Mutating a minibinder against an HPt domain protein

The target is a protein from Desulfosporosinus that contains an HPt (histidine phosphotransfer) domain.

Target sequence: MNFTCRYDLKGFSNELGLPLKDMADLFSELIKEIKGELLEARNVLETRNLESLKQINHNIKGISANYRILDLYEQSCQISNALKISCDNQTLQSLFDNLFLTFESAVQEIIAFFAHEGIDISQ

Starting minibinder, 92 residues: VSEEVHQAFTALVNEFRAEVKKADATIDKYGGSEEAKELLKESMQFLLELFRMAPFPDADPEMTEAEKVESFQSVLDEAKAAINKLQALLRQ

This is the structural model for those sequences.
Amino acid sequence: MNFTCRYDLKGFSNELGLPLKDMADLFSELIKEIKGELLEARNVLETRNLESLKQINHNIKGISANYRILDLYEQSCQISNALKISCDNQTLQSLFDNLFLTFESAVQEIIAFFAHEGIDISQ
Amino acid sequence: VSEEVHQAFTALVNEFRAEVKKADATIDKYGGSEEAKELLKESMQFLLELFRMAPFPDADPEMTEAEKVESFQSVLDEAKAAINKLQALLRQ
């Protein structure tokens, strides 16, 4: 079966000039950071602390942009817009649930890519 | 941004990348202090940010040209400082 990944991680590695081992360490840190932010978002959503949600989403958006996880970045932008208009809690919950599902899918793709390259990233 | 600012930014990003690659190889081969390893990790993360700011499509469209120039200059100063820190730590 031909291996595919929706993120161009090999091309990104070539652009940066960093070996895949270094890229794997960077993406391991990305996974840990975004997972922590998303778990905190679940707690904060229950209390509707909008300032904390804005900060959490801002962090996820910046990290996603830096690592070129574009689907995650685009969904974070949707959440930013929802927070600006103070949409209802059910809409915010749905947006963050979708973000979490996208993150889980992205993690699977990233882990699979590095495994295909012979690198086991800790999860 | 002007071509001169863009060329200066590109040159500095390439210099920073070279120093990061050198530091990475040095620490991989000979080891390093926890401070050096942490600085290397931070430097690699900063390199990602520099590559996002260069001619990538996620540039902030709401910034004025003056704000873009000021932002680039601030990042150039930060990158020069990071290069100096890496070089100093590797001499230790």

The site is mostly helical. Target Phe12, Leu16, Leu18, Leu26 and Tyr67 form a hydrophobic patch, accompanied by the acidic Glu15, Asp22, Asp25 and Glu29 and the polar Asn66. The binder faces it with helices 1 and 2. Below, residues belong to the binder unless labelled as the target's. Every structure and binding effect here is computed, not measured.

1. With V20A, predicted binding comes out weaker than for the running best, the starting design. Val20, on helix 1, only grazes target Leu18, yet the alanine variant cannot be placed reliably on the target. So light a contact does not explain the loss, and valine stays.

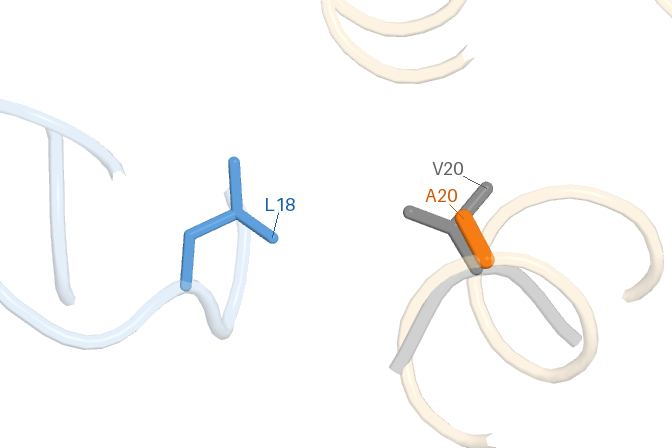
V20A beside target Leu18, with the old side chain gray, the new one orange and target residues blue. Each close-up shows one of several predicted models, with close polar atoms joined by dashes; some don't hold up in repeat predictions, and the text doesn't count them.

2. In the K41L and F51S variant, modelled recognition of the target is greatly improved. On helix 2, Lys41 lies against target Glu29, whereas leucine also reaches target Leu26, plausibly extending the hydrophobic interface. Phe51 rests on target Glu15 and Leu16, which serine only brushes. Both mutations are carried forward, and their shares of the gain cannot be separated.

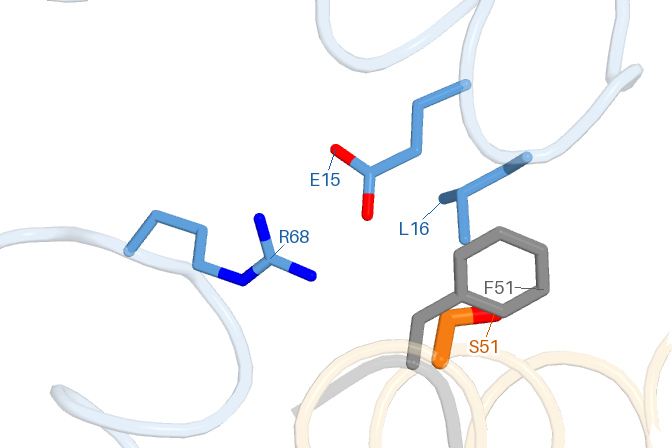
F51S with target Glu15, Leu16 and Arg68.

3. By the model's reckoning, the V20A and L41K variant is a far weaker binder than the running best. It shortens the side chain near target Leu18 and replaces the leucine against target Leu26 and Glu29, and no dependable pose results. This fits a preference for a nonpolar residue at 41, but V20A is already unfavorable alone.

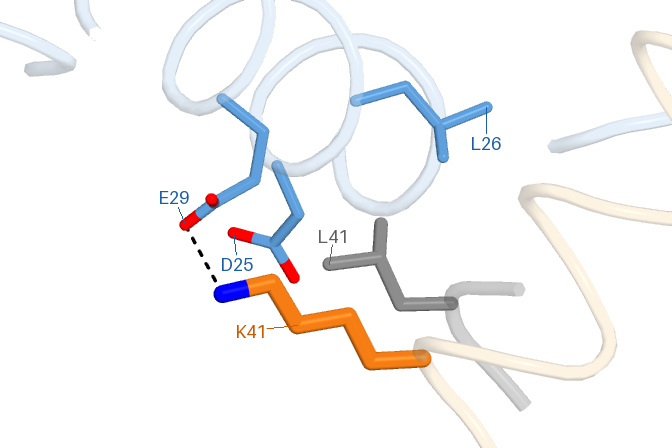
L41K with target Asp25, Leu26 and Glu29.

4. Our calculations indicate that D24L with L48I strongly disfavors complex formation. On helix 1, Leu24 packs against target Asp22, removing a meeting of like charges. On helix 2, Ile48 keeps leucine's contacts with target Phe12, Leu16, Leu26 and Tyr67 and adds target Asn66. Elsewhere, Arg17 loses its packing against target Leu16, and Glu49 against target Asn66. Neither mutation can be blamed alone.

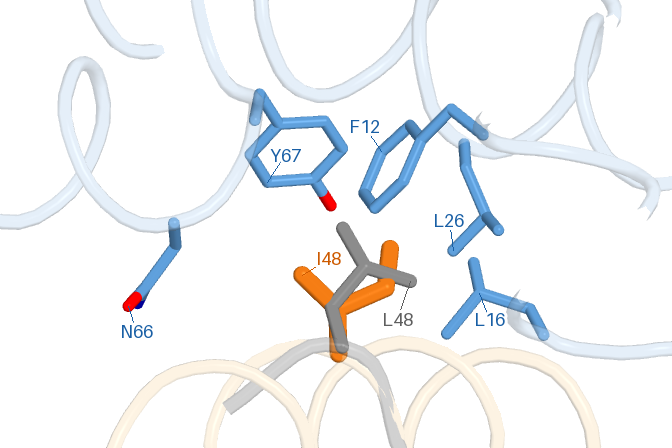
L48I among target Phe12, Leu16, Leu26, Asn66 and Tyr67.

5. With Q45E and L48A, computed binding is much weaker. Alanine scarcely reaches the hydrophobic patch that Leu48 occupies. Glu45 presses closer to target Leu26 than glutamine does, but brings negative charge near target Glu29 and Glu33. Lost packing and repulsion may both contribute.

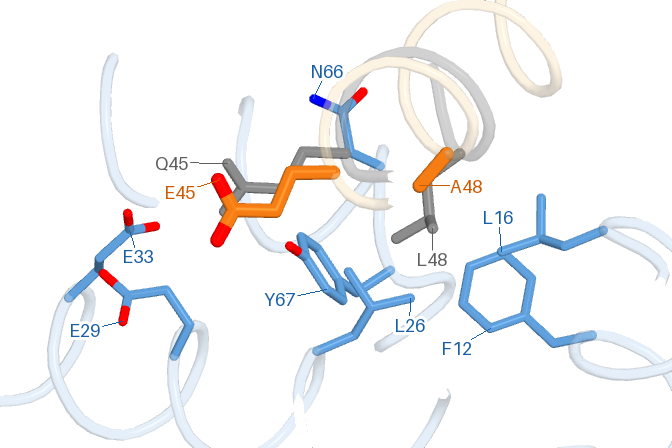
L48A and Q45E with target Phe12, Leu16, Leu26, Glu29 and Glu33.

6. In the K22E variant, predicted recognition is about equal to that of the running best. Neither side chain at this helix 1 position makes a lasting target contact, which probably explains why reversing the charge matters little. Lys22 is retained.

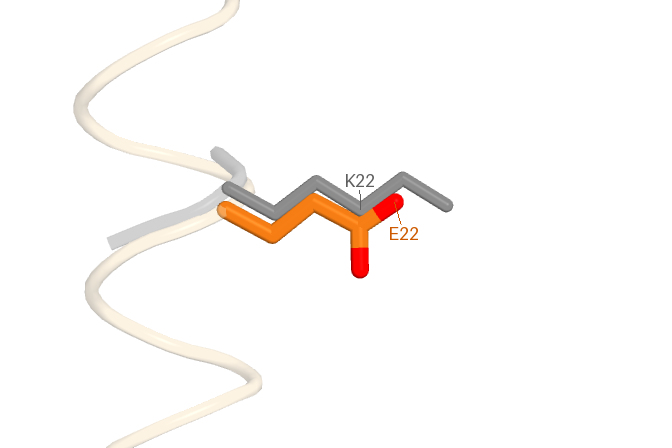
K22E, with no target residue near enough to draw.

7. The model rates the L47W and L48F variant a far weaker binder. Leu47 covers target Leu16 and Leu18, next to Leu48 in the hydrophobic patch. With aromatic rings at both positions, no trustworthy pose emerges, perhaps because their combined bulk keeps helix 2 from seating.

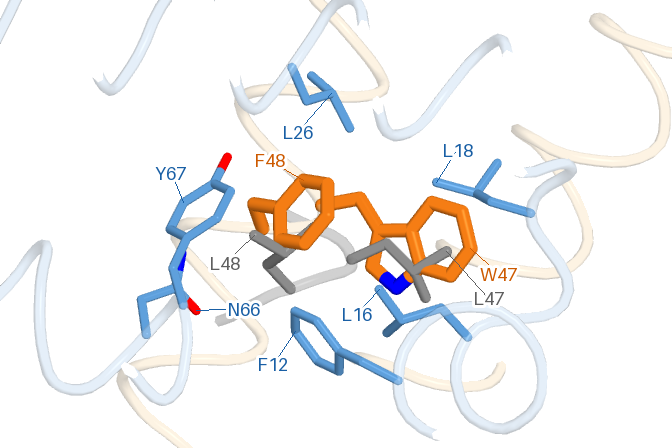
L47W and L48F with target Phe12, Leu16, Leu18, Leu26 and Tyr67.

8. Our calculations indicate that K21Q favors complex formation. Lys21, on helix 1, simply rests against Gly17 in a target loop, while glutamine hydrogen bonds to that residue's backbone. The amide's bond apparently outweighs the loss of Arg17's packing against target Leu16. K21Q joins the running best.

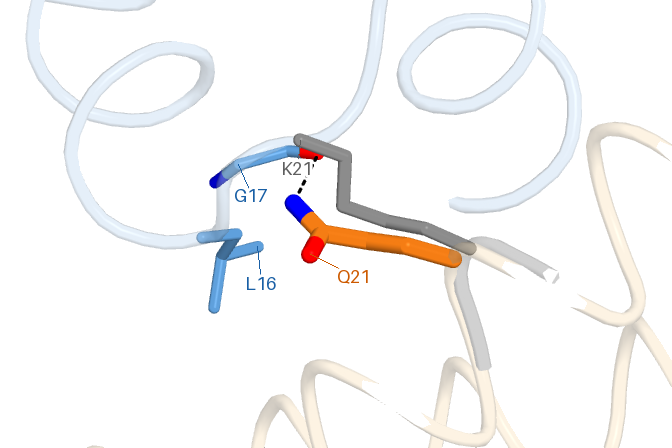
K21Q with target Leu16 and Gly17.

9. With D24W, binding is predicted to be far weaker. Asp24 sits near the like charge of target Asp22, whereas tryptophan hydrogen bonds to that residue and packs against it and target Pro19. These seemingly helpful contacts leave the loss unexplained.

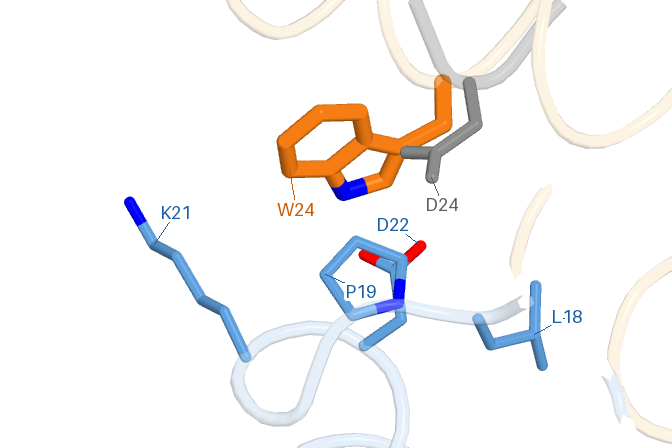
D24W with target Leu18, Pro19, Lys21 and Asp22.

10. In the L48V and R52F variant, modelled recognition is improved. Valine keeps leucine's hydrophobic partners and adds target Asn66. Further along helix 2, Phe52 lies against target Ala65 and Asn66 as arginine does, but without the hydrogen bond to the latter. Gln45 now meets target Leu26, so the helix may seat more snugly. Both mutations are kept, with the credit belonging to the pair.

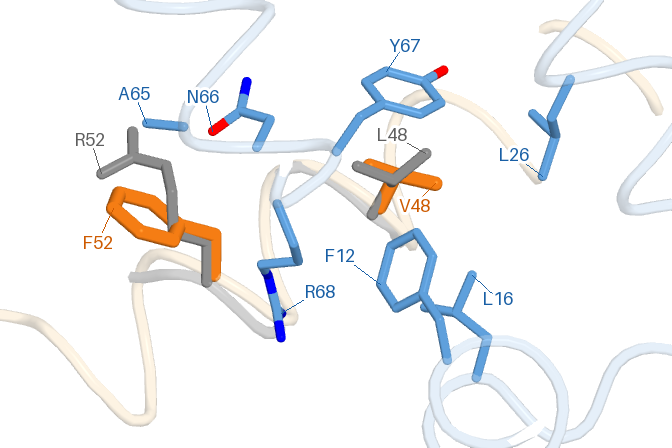
L48V and R52F with target Phe12, Leu16, Leu26, Ala65, Asn66 and Tyr67.

11. By the model's reckoning, V48W makes a much weaker binder. Tryptophan reaches target Phe27 and hydrogen bonds to the backbone of target Asn66, but gives up valine's contact with target Leu26, while Phe52 leaves target Ala65. The ring is probably too large for this position.

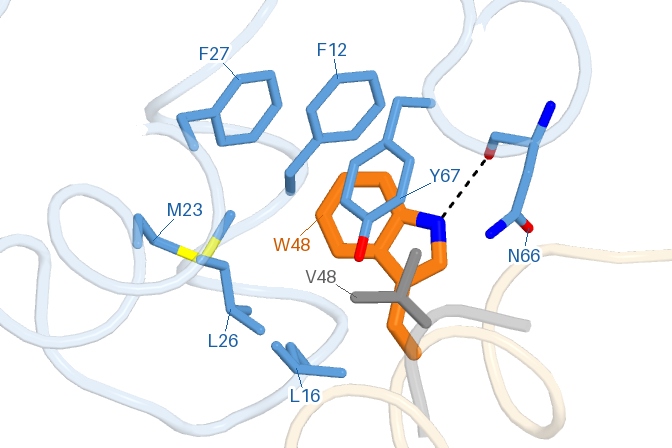
V48W among target Phe12, Leu16, Leu26, Phe27, Asn66 and Tyr67.

12. The calculations indicate that E49D strongly disfavors the complex. Glu49, on helix 2, only skims target Asn66, and the shorter aspartate forms a hydrogen bond to it. The contacts do not account for the result: an added hydrogen bond is no guarantee of a gain.

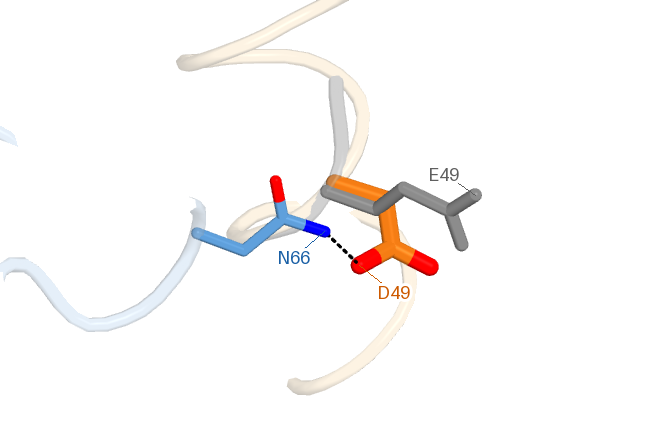
E49D beside target Asn66.

13. With F52A, predicted binding comes out about equal to the running best. Alanine keeps the contact with target Asn66 and loses target Ala65, while Arg17 gains a hydrogen bond to the backbone of target Glu15. The ring seems dispensable in this background, though Phe52 stays.

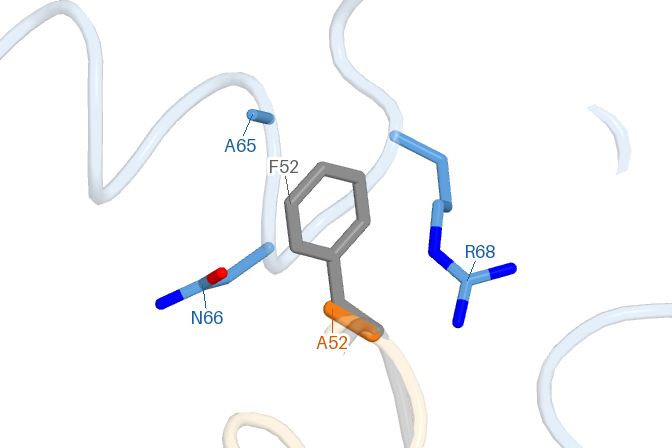
F52A with target Ala65, Asn66 and Arg68.

14. In the P55V variant, computed recognition is improved. Pro55 has no persistent target contact, and valine only brushes target Glu15. However, Ser51 now hydrogen bonds to target Glu15, Arg17 bonds to that residue's backbone, and Phe52 reaches target Arg68. Proline lacks the backbone NH used in helical hydrogen bonds, so replacing it may steady this end of helix 2. P55V is carried forward.

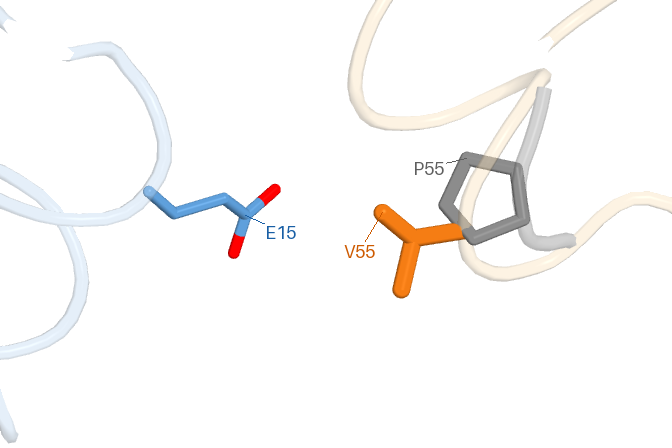
P55V beside target Glu15.

15. The model judges the L47M and F52V variant a far weaker binder. Methionine keeps leucine's contacts with target Leu16 and Leu18, but Val52 holds only target Asn66, losing target Ala65 and Arg68. Val48 also parts from target Leu26, and Arg17 stops packing against target Leu16. Looser packing is a likely cause, and either mutation could be responsible.

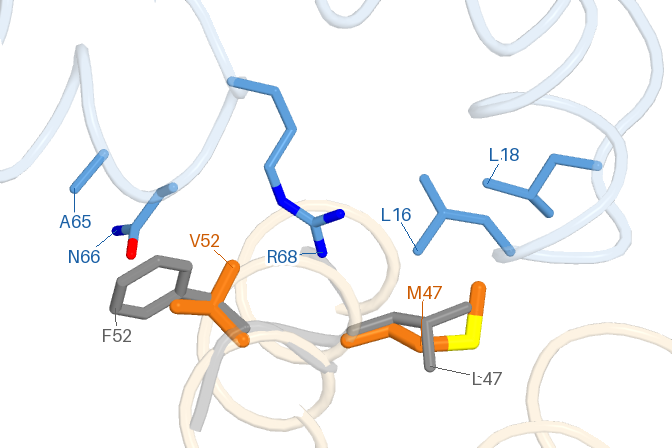
L47M and F52V with target Leu16, Leu18, Ala65, Asn66 and Arg68.

16. Our calculations indicate that M44N strongly disfavors complex formation. Met44, on helix 2, spans target Leu18, Asp22 and Leu26, while the shorter asparagine meets only the leucines. Setting a polar amide against them probably costs hydration without supplying a hydrogen bond partner.

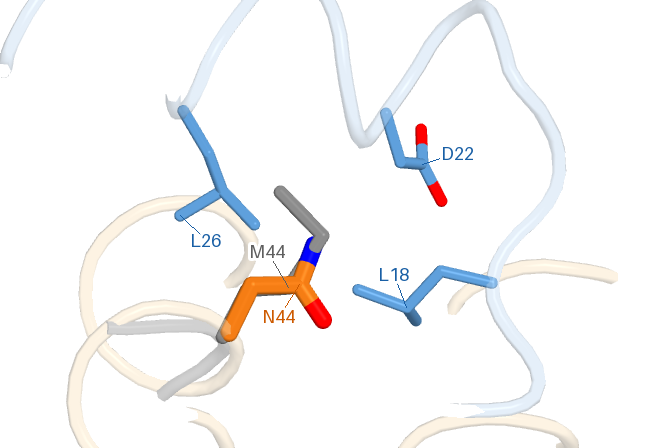
M44N with target Leu18, Asp22 and Leu26.

17. With D24R and V48F, expected binding is much weaker. In the running best, Asp24 forms a salt bridge with target Lys21, which arginine trades for one with target Asp22. Phe48 adds target Met23 to valine's partners, but Leu41 loses target Asp25 and Glu29, and Met44 loses target Asp22. Crowding at 48 would echo V48W, although D24R may contribute too.

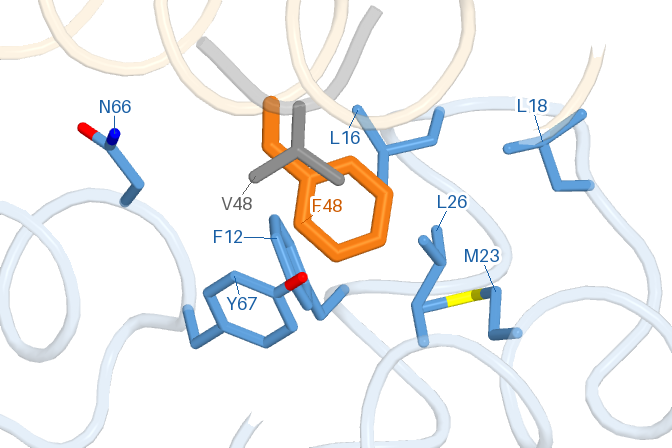
V48F among target Phe12, Leu16, Met23, Leu26, Asn66 and Tyr67.

18. In the L41M and E49K variant, predicted recognition roughly matches the running best. Methionine keeps leucine's contacts with target Asp25 and Glu29 but loses target Leu26, while Lys49 lies more closely against target Asn66 than glutamate does. The effects may be small or may cancel, and neither mutation is kept.

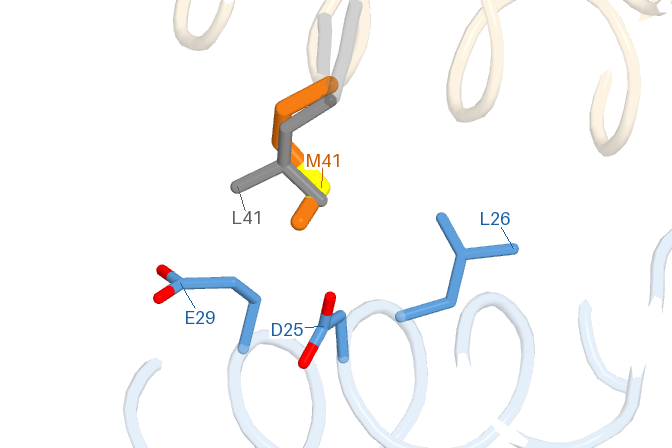
L41M with target Asp25, Leu26 and Glu29.

19. By the model's reckoning, the V48D variant is a far weaker binder. Valine nestles among target Phe12, Leu16, Leu26, Asn66 and Tyr67, whereas the aspartate variant finds no reliable placement. Burying a charge in these largely nonpolar surroundings is the likely penalty.

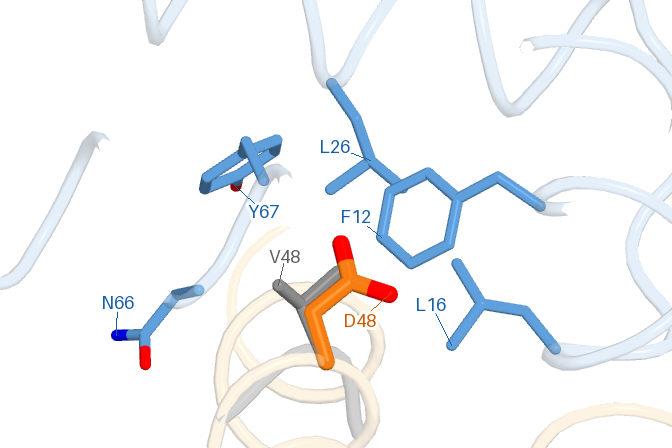
V48D laid onto the earlier design's pose, with target Phe12, Leu16, Leu26, Asn66 and Tyr67.

The best design overall is variant 14, which carries K21Q, K41L, L48V, F51S, R52F and P55V. It has a confidently modelled interface and is predicted to bind far better than the start.

Final sequence: VSEEVHQAFTALVNEFRAEVQKADATIDKYGGSEEAKELLLESMQFLVELSFMAVFPDADPEMTEAEKVESFQSVLDEAKAAINKLQALLRQ

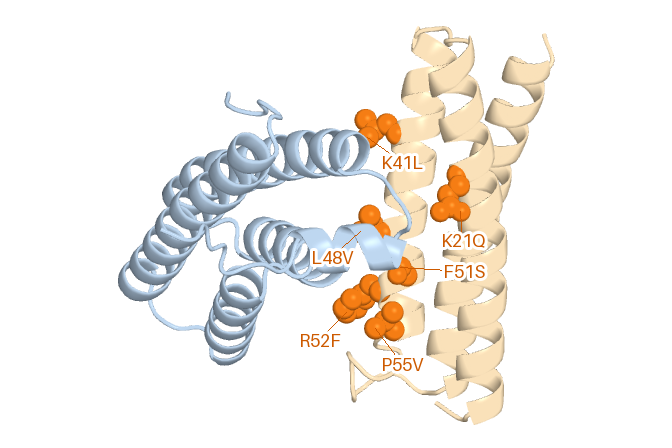
The final complex, with the target pale blue, the binder pale orange and side chains that differ from the start as orange spheres.

For this target, the predictions favor a nonpolar face on helix 2. Position 48 suits a compact aliphatic side chain, valine in the best design, against target Phe12, Leu16, Leu26 and Tyr67. Leu41, Met44 and Leu47 extend that face over the target's leucines. Around it, the favored design hydrogen bonds through Arg17 and Gln21 to the target backbone from Glu15 to Gly17, and through Ser51 to target Glu15. Valine is preferred to proline at 55, while 52 accepts phenylalanine or, in the background tested, alanine.

The predictions argue against tryptophan or aspartate at 48, asparagine at 44, tryptophan at 24 and aspartate at 49. Every variant that replaces Asp24 or puts an aromatic ring at 48 fares much worse, even when it gains contacts.